Side-chain substitutions in a minibinder against a thioredoxin domain protein

The target is a thioredoxin domain-containing protein from Vagococcus. Its binding site spans strands, neighboring loops and a helix near the C-terminus, and it mixes nonpolar side chains with charged ones.

Target sequence: MELLNDIETVKKHIADEKLSLLYIGQENCSVCHGLKPQIKKIMSEFPDVYTMEVDAMDVPEVAGDFQVLTVPVVLLFVEGKEYLRKVRIIQTAQFKSEVEKIVTGYLSIAE

The binder has 63 residues and meets this site with two helices.

Starting binder sequence: QRRHGQQEEQQQEEQEQQQLTQQQRQAQERMFRIITTVRRIARITGANKEELRALLLKLMLLQ

This is the structural model for those sequences.
């Protein structure tokens, strides 16, 4: 996952990429530290999805721009529109299953 | 007093996140219906990949 520190770069990727994932965490979040490696591992199975991460303290605009109230948050975008939102307590097996459905569904057309 | 304020704030945040998750689940359902529609059009018309992606984007914008 590419660590970004600028909200405009994040928005540009969402607009430009066919499939993108945004992970939002914080350095001082213990749940975030446990979850992030699991998300990285899952997303390695979906190379068509551009993956990026931000620290909400470094990029505070994510709270308003993406309606982020607590961390961690994982967002998946298809053609710039949000289709998956997982917050705080994320069941990673369910997350992977939902990503797979969205990605394979999209690729069945745009491929 | 402070505890009551923290509990109400946490409950409000949870309700807002549940609403966003439900909205997102509904958006997923609409996306899958659009994908099904585009696949049906592809079978009927034989449209190429670029035409189908353009149709997908148009249908996504009409939501």
């Amino acid at each position: 996952m590419e660590l970004l520190n600028d909200i405009e770069t994040v928005k540009k990727h969402i607009a430009d990429e066919k499939l993108s994932l945004l992970y939002i965490g914080q350095e001082n979040c213990s749940v975030c530290h446990g979850l992030k490696p699991q998300i990285k591992k899952i997303m390695s199975e979906f190379p068509d999805v551009y993956t990026m991460e931000v620290d909400a303290m470094d990029v505070p605009e994510v709270a308003g721009d993406f309606q982020v109230l607590t961390v961690p948050v994982v967002l998946l975008f298809v053609e710039g529109k949000e289709y998956l939102r997982k917050v705080r307590i994320i069941q990673t097996a369910q997350f992977k299953s939902e990503v797979e459905k969205i990605v394979t569904g999209y690729l069945s057309i745009a491929e | 007093q402070r505890r009551h304020g923290q509990q109400e704030e946490q409950q409000q945040e949870e309700q807002e996140q549940q609403q966003l998750t439900q909205q997102q689940r509904q958006a997923q359902e609409r996306m899958f219906r659009i994908i099904t529609t585009v696949r049906r059009i592809a079978r009927i018309t034989g449209a190429n990949k670029e035409e189908l992606r353009a149709l997908l984007l148009k249908l996504m914008l009409l939501q």

All structures described here, and every gain, loss or lack of change, are estimates from computation, not measurements. Each mutant is made from the best design so far and compared with it. Substitutions are always in the binder, and they are carried forward only where stated.

1. M31->L changes a first-helix methionine that lies against target Y83 and I102. The mutant is strongly favored by the calculation and becomes the best design so far. L31 touches only Y83, while binder Q24 gains a hydrogen bond to the backbone of target R85 and binder L20 leaves target Q67. Leucine is less flexible than methionine and may settle against the aromatic ring at a lower cost.

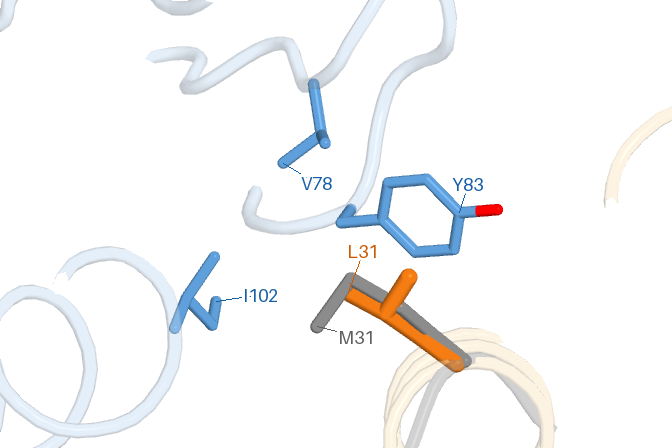
M31->L beside target V78, Y83 and I102, with the old side chain in gray, the new one in orange and target residues in blue. Throughout, dashed lines are the polar contacts of just the one model drawn; the discussion ignores those that don't recur across predictions.

2. L31->K puts a positive charge in place of the leucine resting on target Y83. Predicted affinity is much lower, and leucine stays. The model finds no reliable placement for the binder, probably because lysine would have to shed water to enter a largely nonpolar patch.

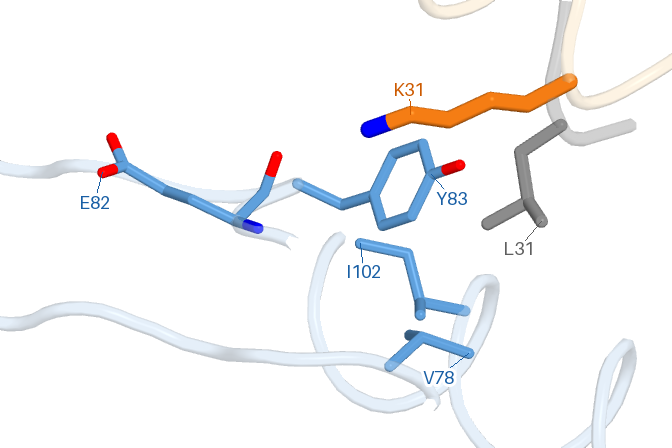
L31->K, overlaid on the earlier design's pose, near target V78, E82, Y83 and I102.

3. I35->F enlarges a first-helix residue that meets G105 and I109 on the target helix. By the model, the mutant is more likely to bind, and F35 is carried forward with L31. The ring keeps both contacts and adds target Y106. Because glycine has no side chain, G105 plausibly leaves a hollow that phenylalanine fills better than isoleucine does.

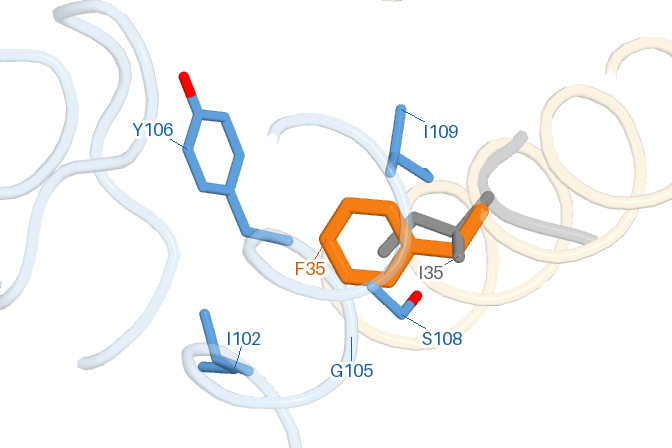
I35->F with target I102, G105, Y106, S108 and I109.

4. Q24->N shortens a first-helix amide that touches target L84 and R85 and hydrogen-bonds to the R85 backbone. Predicted affinity is essentially unchanged, so Q24 remains. Asparagine preserves these contacts and adds a hydrogen bond to target E82. That bond may earn little because it replaces bonds to water.

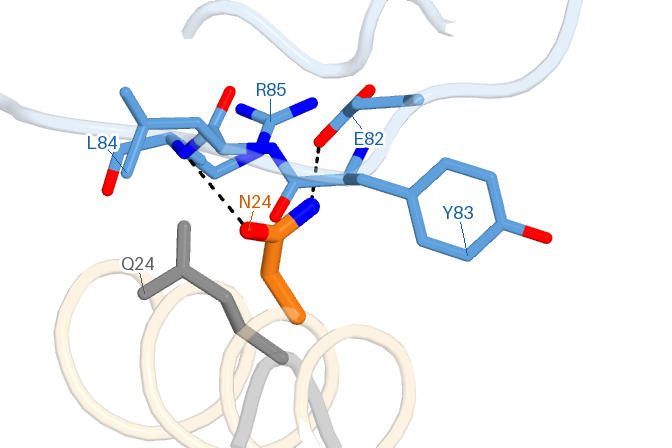
Q24->N alongside target E82, Y83, L84 and R85.

5. L61->A trims a second-helix leucine that has no lasting contact with the target. The calculation rates the two designs about equally, and the mutant is set aside. A61 only grazes target K81, and a few first-helix contacts shift. The side chain at this position appears to contribute little to the interface.

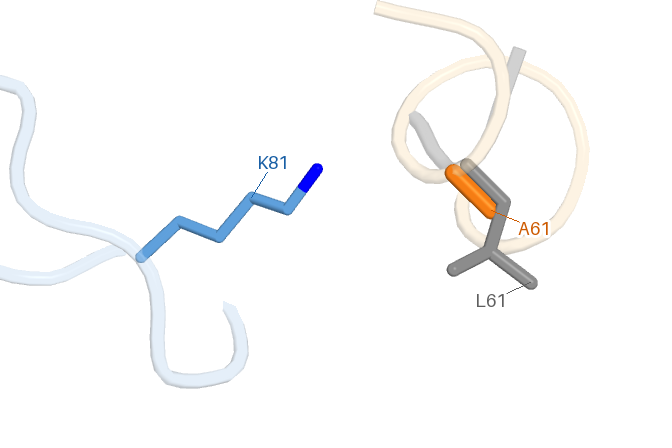
L61->A near target K81.

6. L56->K replaces the second-helix leucine that leans on target Y106. The mutant is strongly disfavored by the calculation, which yields no dependable complex. A likely reason is that the tyrosine ring needs a nonpolar neighbor, and lysine brings a charge that is costly to bury.

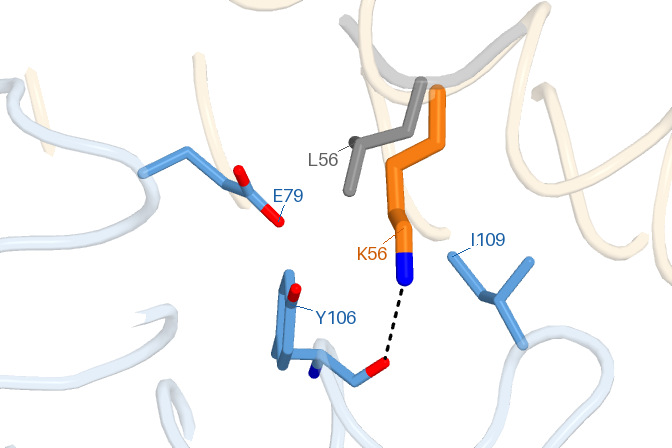
L56->K with target E79, Y106 and I109.

7. A27->L/V38->K/R53->P alters both helices. Binder A27 touches target Y83, binder V38 touches target I109, and binder R53 forms a salt bridge with target E79 while lying against the like-charged K18. Predicted affinity falls sharply, and the binding geometry becomes uncertain. Proline may disrupt the second helix, leucine may crowd Y83, and lysine is a poor partner for I109, but their effects cannot be separated.

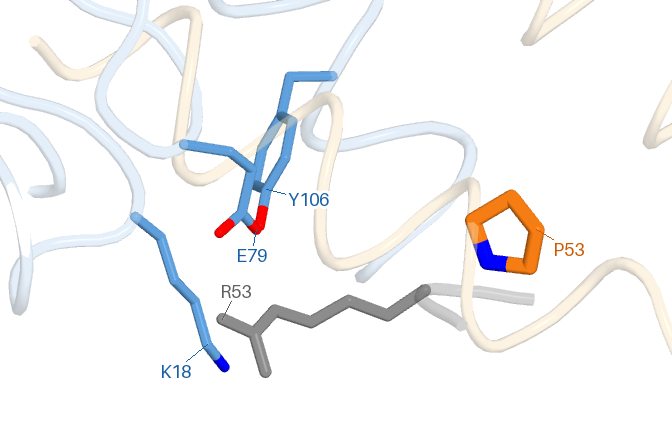
R53->P, superimposed on the earlier design's pose, with target K18, E79 and Y106.

8. L31->K/F35->L/K49->I changes the leucine on target Y83, the phenylalanine on target G105, Y106 and I109, and a second-helix lysine beside target A110 and E111. The model makes this mutant far less likely to bind and cannot place it with confidence. L31->K was damaging alone in mutant 2 and could be enough here, so the other two substitutions cannot be judged.

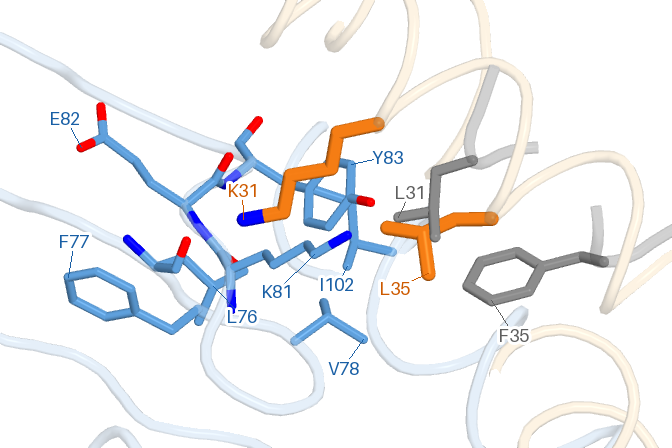
F35->L and L31->K, laid over the earlier design's pose, with target residues including V78, Y83 and I102.

9. L31->Q offers target Y83 a neutral amide in place of leucine. Predicted affinity is far lower, and no well-defined complex emerges. Together with the lysine result, this suggests that the position tolerates polarity poorly even without a charge, perhaps because the amide finds no hydrogen-bond partners there.

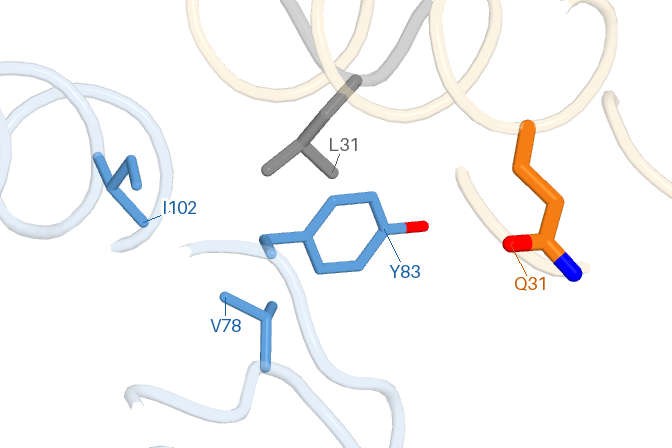
L31->Q, overlaid on the earlier design's pose, among target V78, Y83 and I102.

10. A27->L/L31->F/F32->L rearranges nonpolar bulk on the first helix, where A27 and L31 meet target Y83 and F32 meets target K101 and I102. The calculation strongly disfavors the mutant and gives no trustworthy contacts. Two larger side chains may compete for room at Y83, while the smaller one may cover less of the target helix. No single substitution can be blamed.

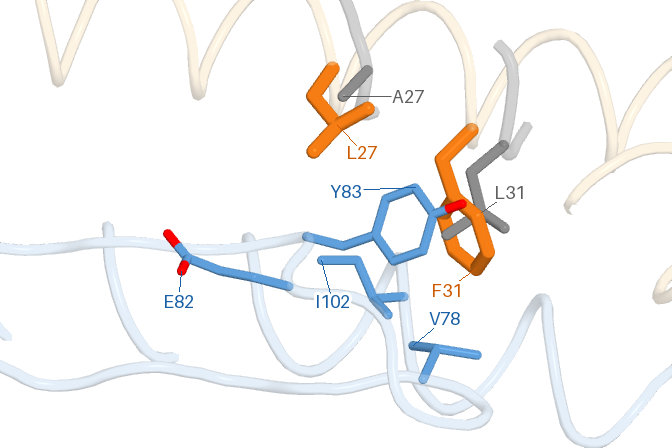
L31->F and A27->L with target V78, E82, Y83 and I102.

11. L31->M/K49->H/L57->N restores methionine opposite target Y83 and changes two second-helix residues, the lysine against target A110 and E111 and the leucine against target E79. Binding is much less likely by the model, which settles on no clear arrangement. Methionine was already inferior to leucine in the first comparison, but the starting design had a defined interface with it, so the other substitutions may add to the loss.

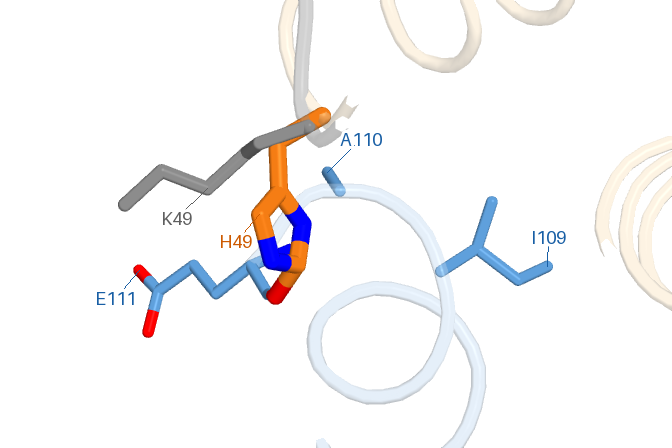
K49->H beside target I109, A110 and E111.

12. R39->W replaces a first-helix arginine that hydrogen-bonds to target S108. Predicted affinity drops steeply, and the binder's position is left unresolved. The rigid indole may be unable to reproduce the bond made by the long, flexible arginine, or it may be too bulky for the end of the target helix.

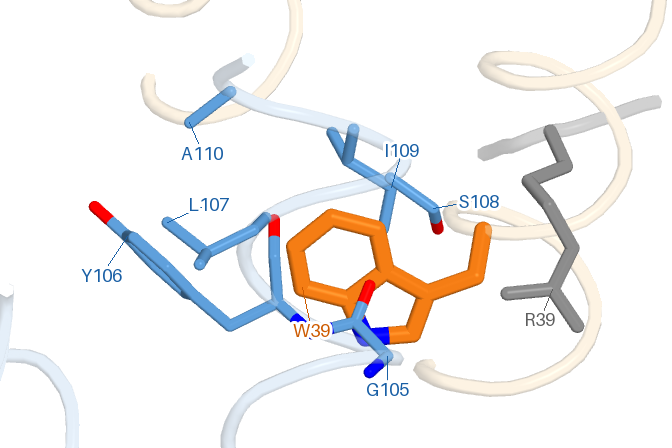
R39->W, superimposed on the earlier design's pose, along target residues G105 to A110.

13. L57->F puts a ring where leucine lies against target E79. The mutant is disfavored by the calculation. Phenylalanine hardly reaches E79, and binder M60 loses its packing against target K81. The branched leucine seems to fit this loop better than a larger, flat side chain.

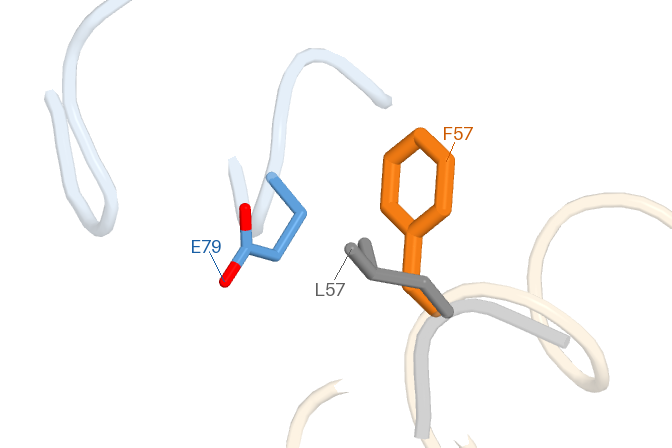
L57->F next to target E79.

14. M60->E changes a second-helix methionine that contacts target V78, E79, K81 and Y83 and makes a backbone hydrogen bond to K81. Predicted affinity is lower. Glutamate keeps the K81 and Y83 contacts and adds a hydrogen bond to Y83, but gives up V78 and E79. The new bond probably does not repay the lost nonpolar packing and the placement of a negative charge near E79.

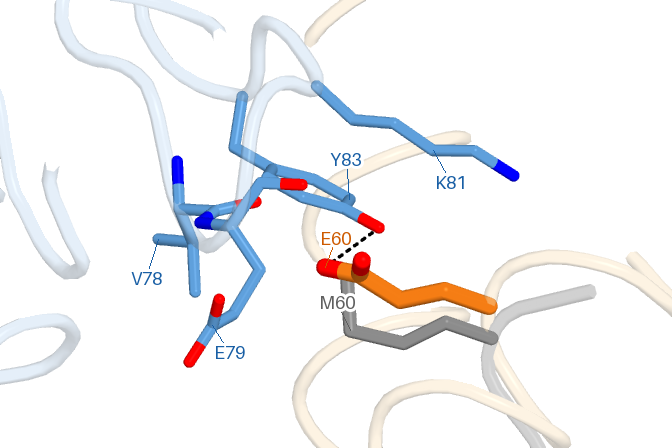
M60->E with target V78, E79, K81 and Y83.

15. M60->Y sets an aromatic residue in place of the same methionine, among target V78, E79, K81 and Y83. The calculation disfavors it heavily, and methionine stays. Tyrosine merely brushes K81, binder L56 loses target Y106, and binder K49 and R53 form new hydrogen bonds to the target backbone. The ring apparently does not fit where the flexible methionine does, and may displace the second helix.

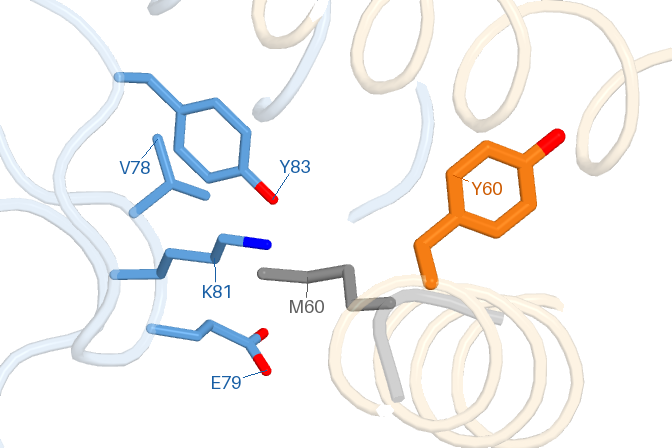
M60->Y with target V78, E79, K81 and Y83.

16. T21->E/Q24->N/L61->A changes two residues without stable target contacts, T21 on the first helix and L61 on the second, along with the glutamine on target L84 and R85. Predicted affinity is much higher, and all three substitutions are carried forward. E21 forms a salt bridge with target K86 and a hydrogen bond with Q94, despite the nearby negative charge of target E98. N24 retains the bond to the R85 backbone. Binder E13 and E16 gain salt bridges to target R88, and binder Q17 bonds to the backbone of target V87. Since the other two substitutions were each neutral alone, E21 plausibly anchors this polar network, but it is not tested alone and the gain may depend on the combination.

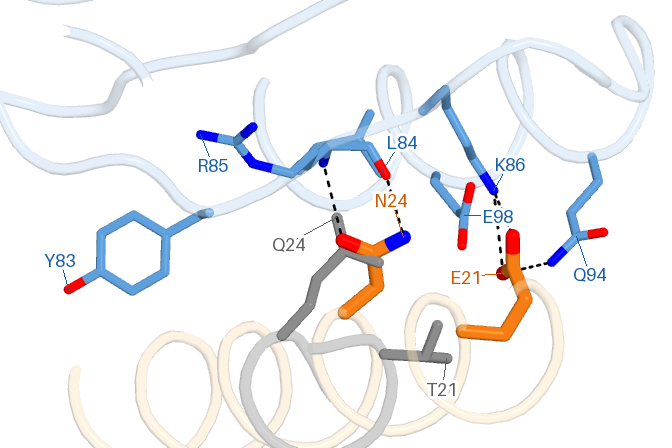
Q24->N and T21->E with target Y83, L84, R85, K86, Q94 and E98.

17. E13->F/L20->Q/Q28->K alters three first-helix residues. E13 pairs with target R88 and touches I89, L20 lies along target R85, K86 and V87, and Q28 bonds to the backbone of target Y83 and touches I102. The mutant is less likely to bind, by the model, and is not kept. F13 and Q20 now meet target L69, Q20 bonds to the backbone of target Q67, and K28 pairs with target E98 but sits near the positive K86. The salt bridges from binder positions 13, 16 and 21 disappear, as do the bonds from 17 and 28 to the target backbone, and these losses probably outweigh the new contacts.

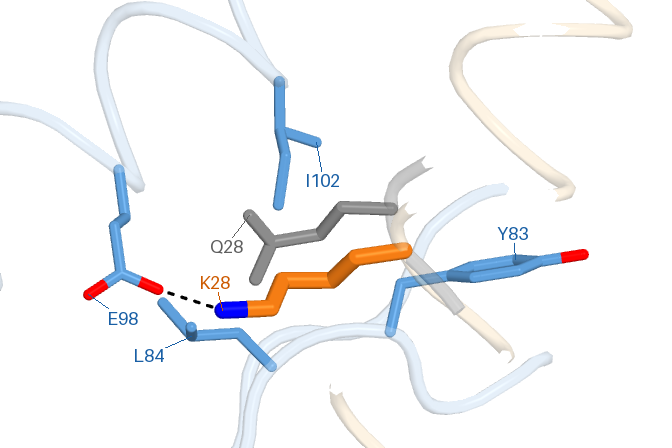
Q28->K with target Y83, L84, E98 and I102.

18. V38->F enlarges the first-helix valine that touches target I109. Predicted affinity is much lower, so valine stays. F38 still meets I109, but far along the helix binder E13 and E16 lose their salt bridges to target R88, and binder Q17 loses its bond to target V87. The added bulk may tilt the helix and loosen its other end.

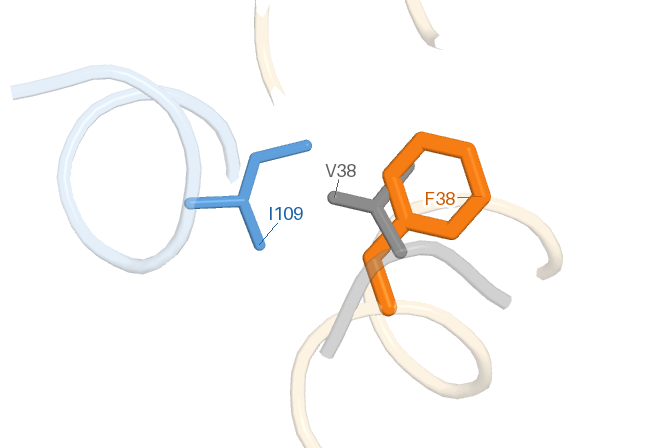
V38->F against target I109.

The best design overall is mutant 16, which differs from the start by T21->E/Q24->N/M31->L/I35->F/L61->A and has a much higher predicted affinity.

Final binder sequence: QRRHGQQEEQQQEEQEQQQLEQQNRQAQERLFRIFTTVRRIARITGANKEELRALLLKLMALQ

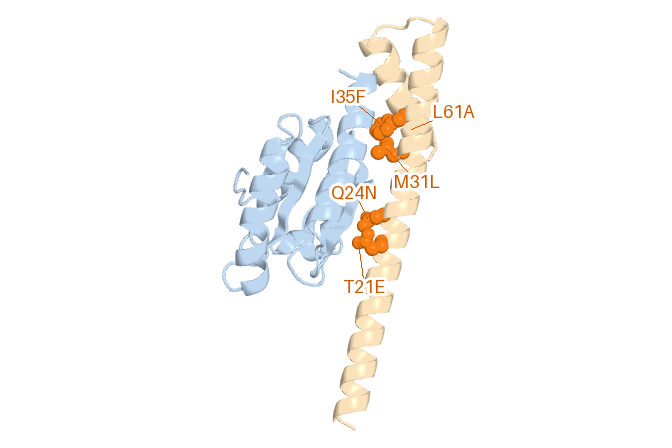
The whole final complex, with the target in pale blue, the binder in pale orange and the side chains that differ from the start as orange spheres.

Against this target, the predictions favor a closely fitted nonpolar core. On the binder's first helix, that means leucine at 31 against target Y83, phenylalanine at 35 over target G105 and Y106, and a compact valine at 38 beside target I109. On the second, it means leucines at 56 and 57 against target Y106 and E79, and a flexible methionine at 60 reaching target V78 and Y83. Position 61 appears to matter little.

Around the core, the predictions favor complementary polar groups: acidic residues at binder positions 13, 16 and 21 facing target R88 and K86, amides at 17, 24 and 28 bonding to the backbone of the target strand, and arginine at 39 for target S108. Most of these are supported by modelled contacts and combined substitutions, so they are less certain individually. The calculations disfavor polar or charged side chains at 31, lysine at 56, glutamate at 60, and the aromatic replacements tried at 38, 39, 57 and 60. Extra bulk seems to help only where the target leaves room, as it does over G105.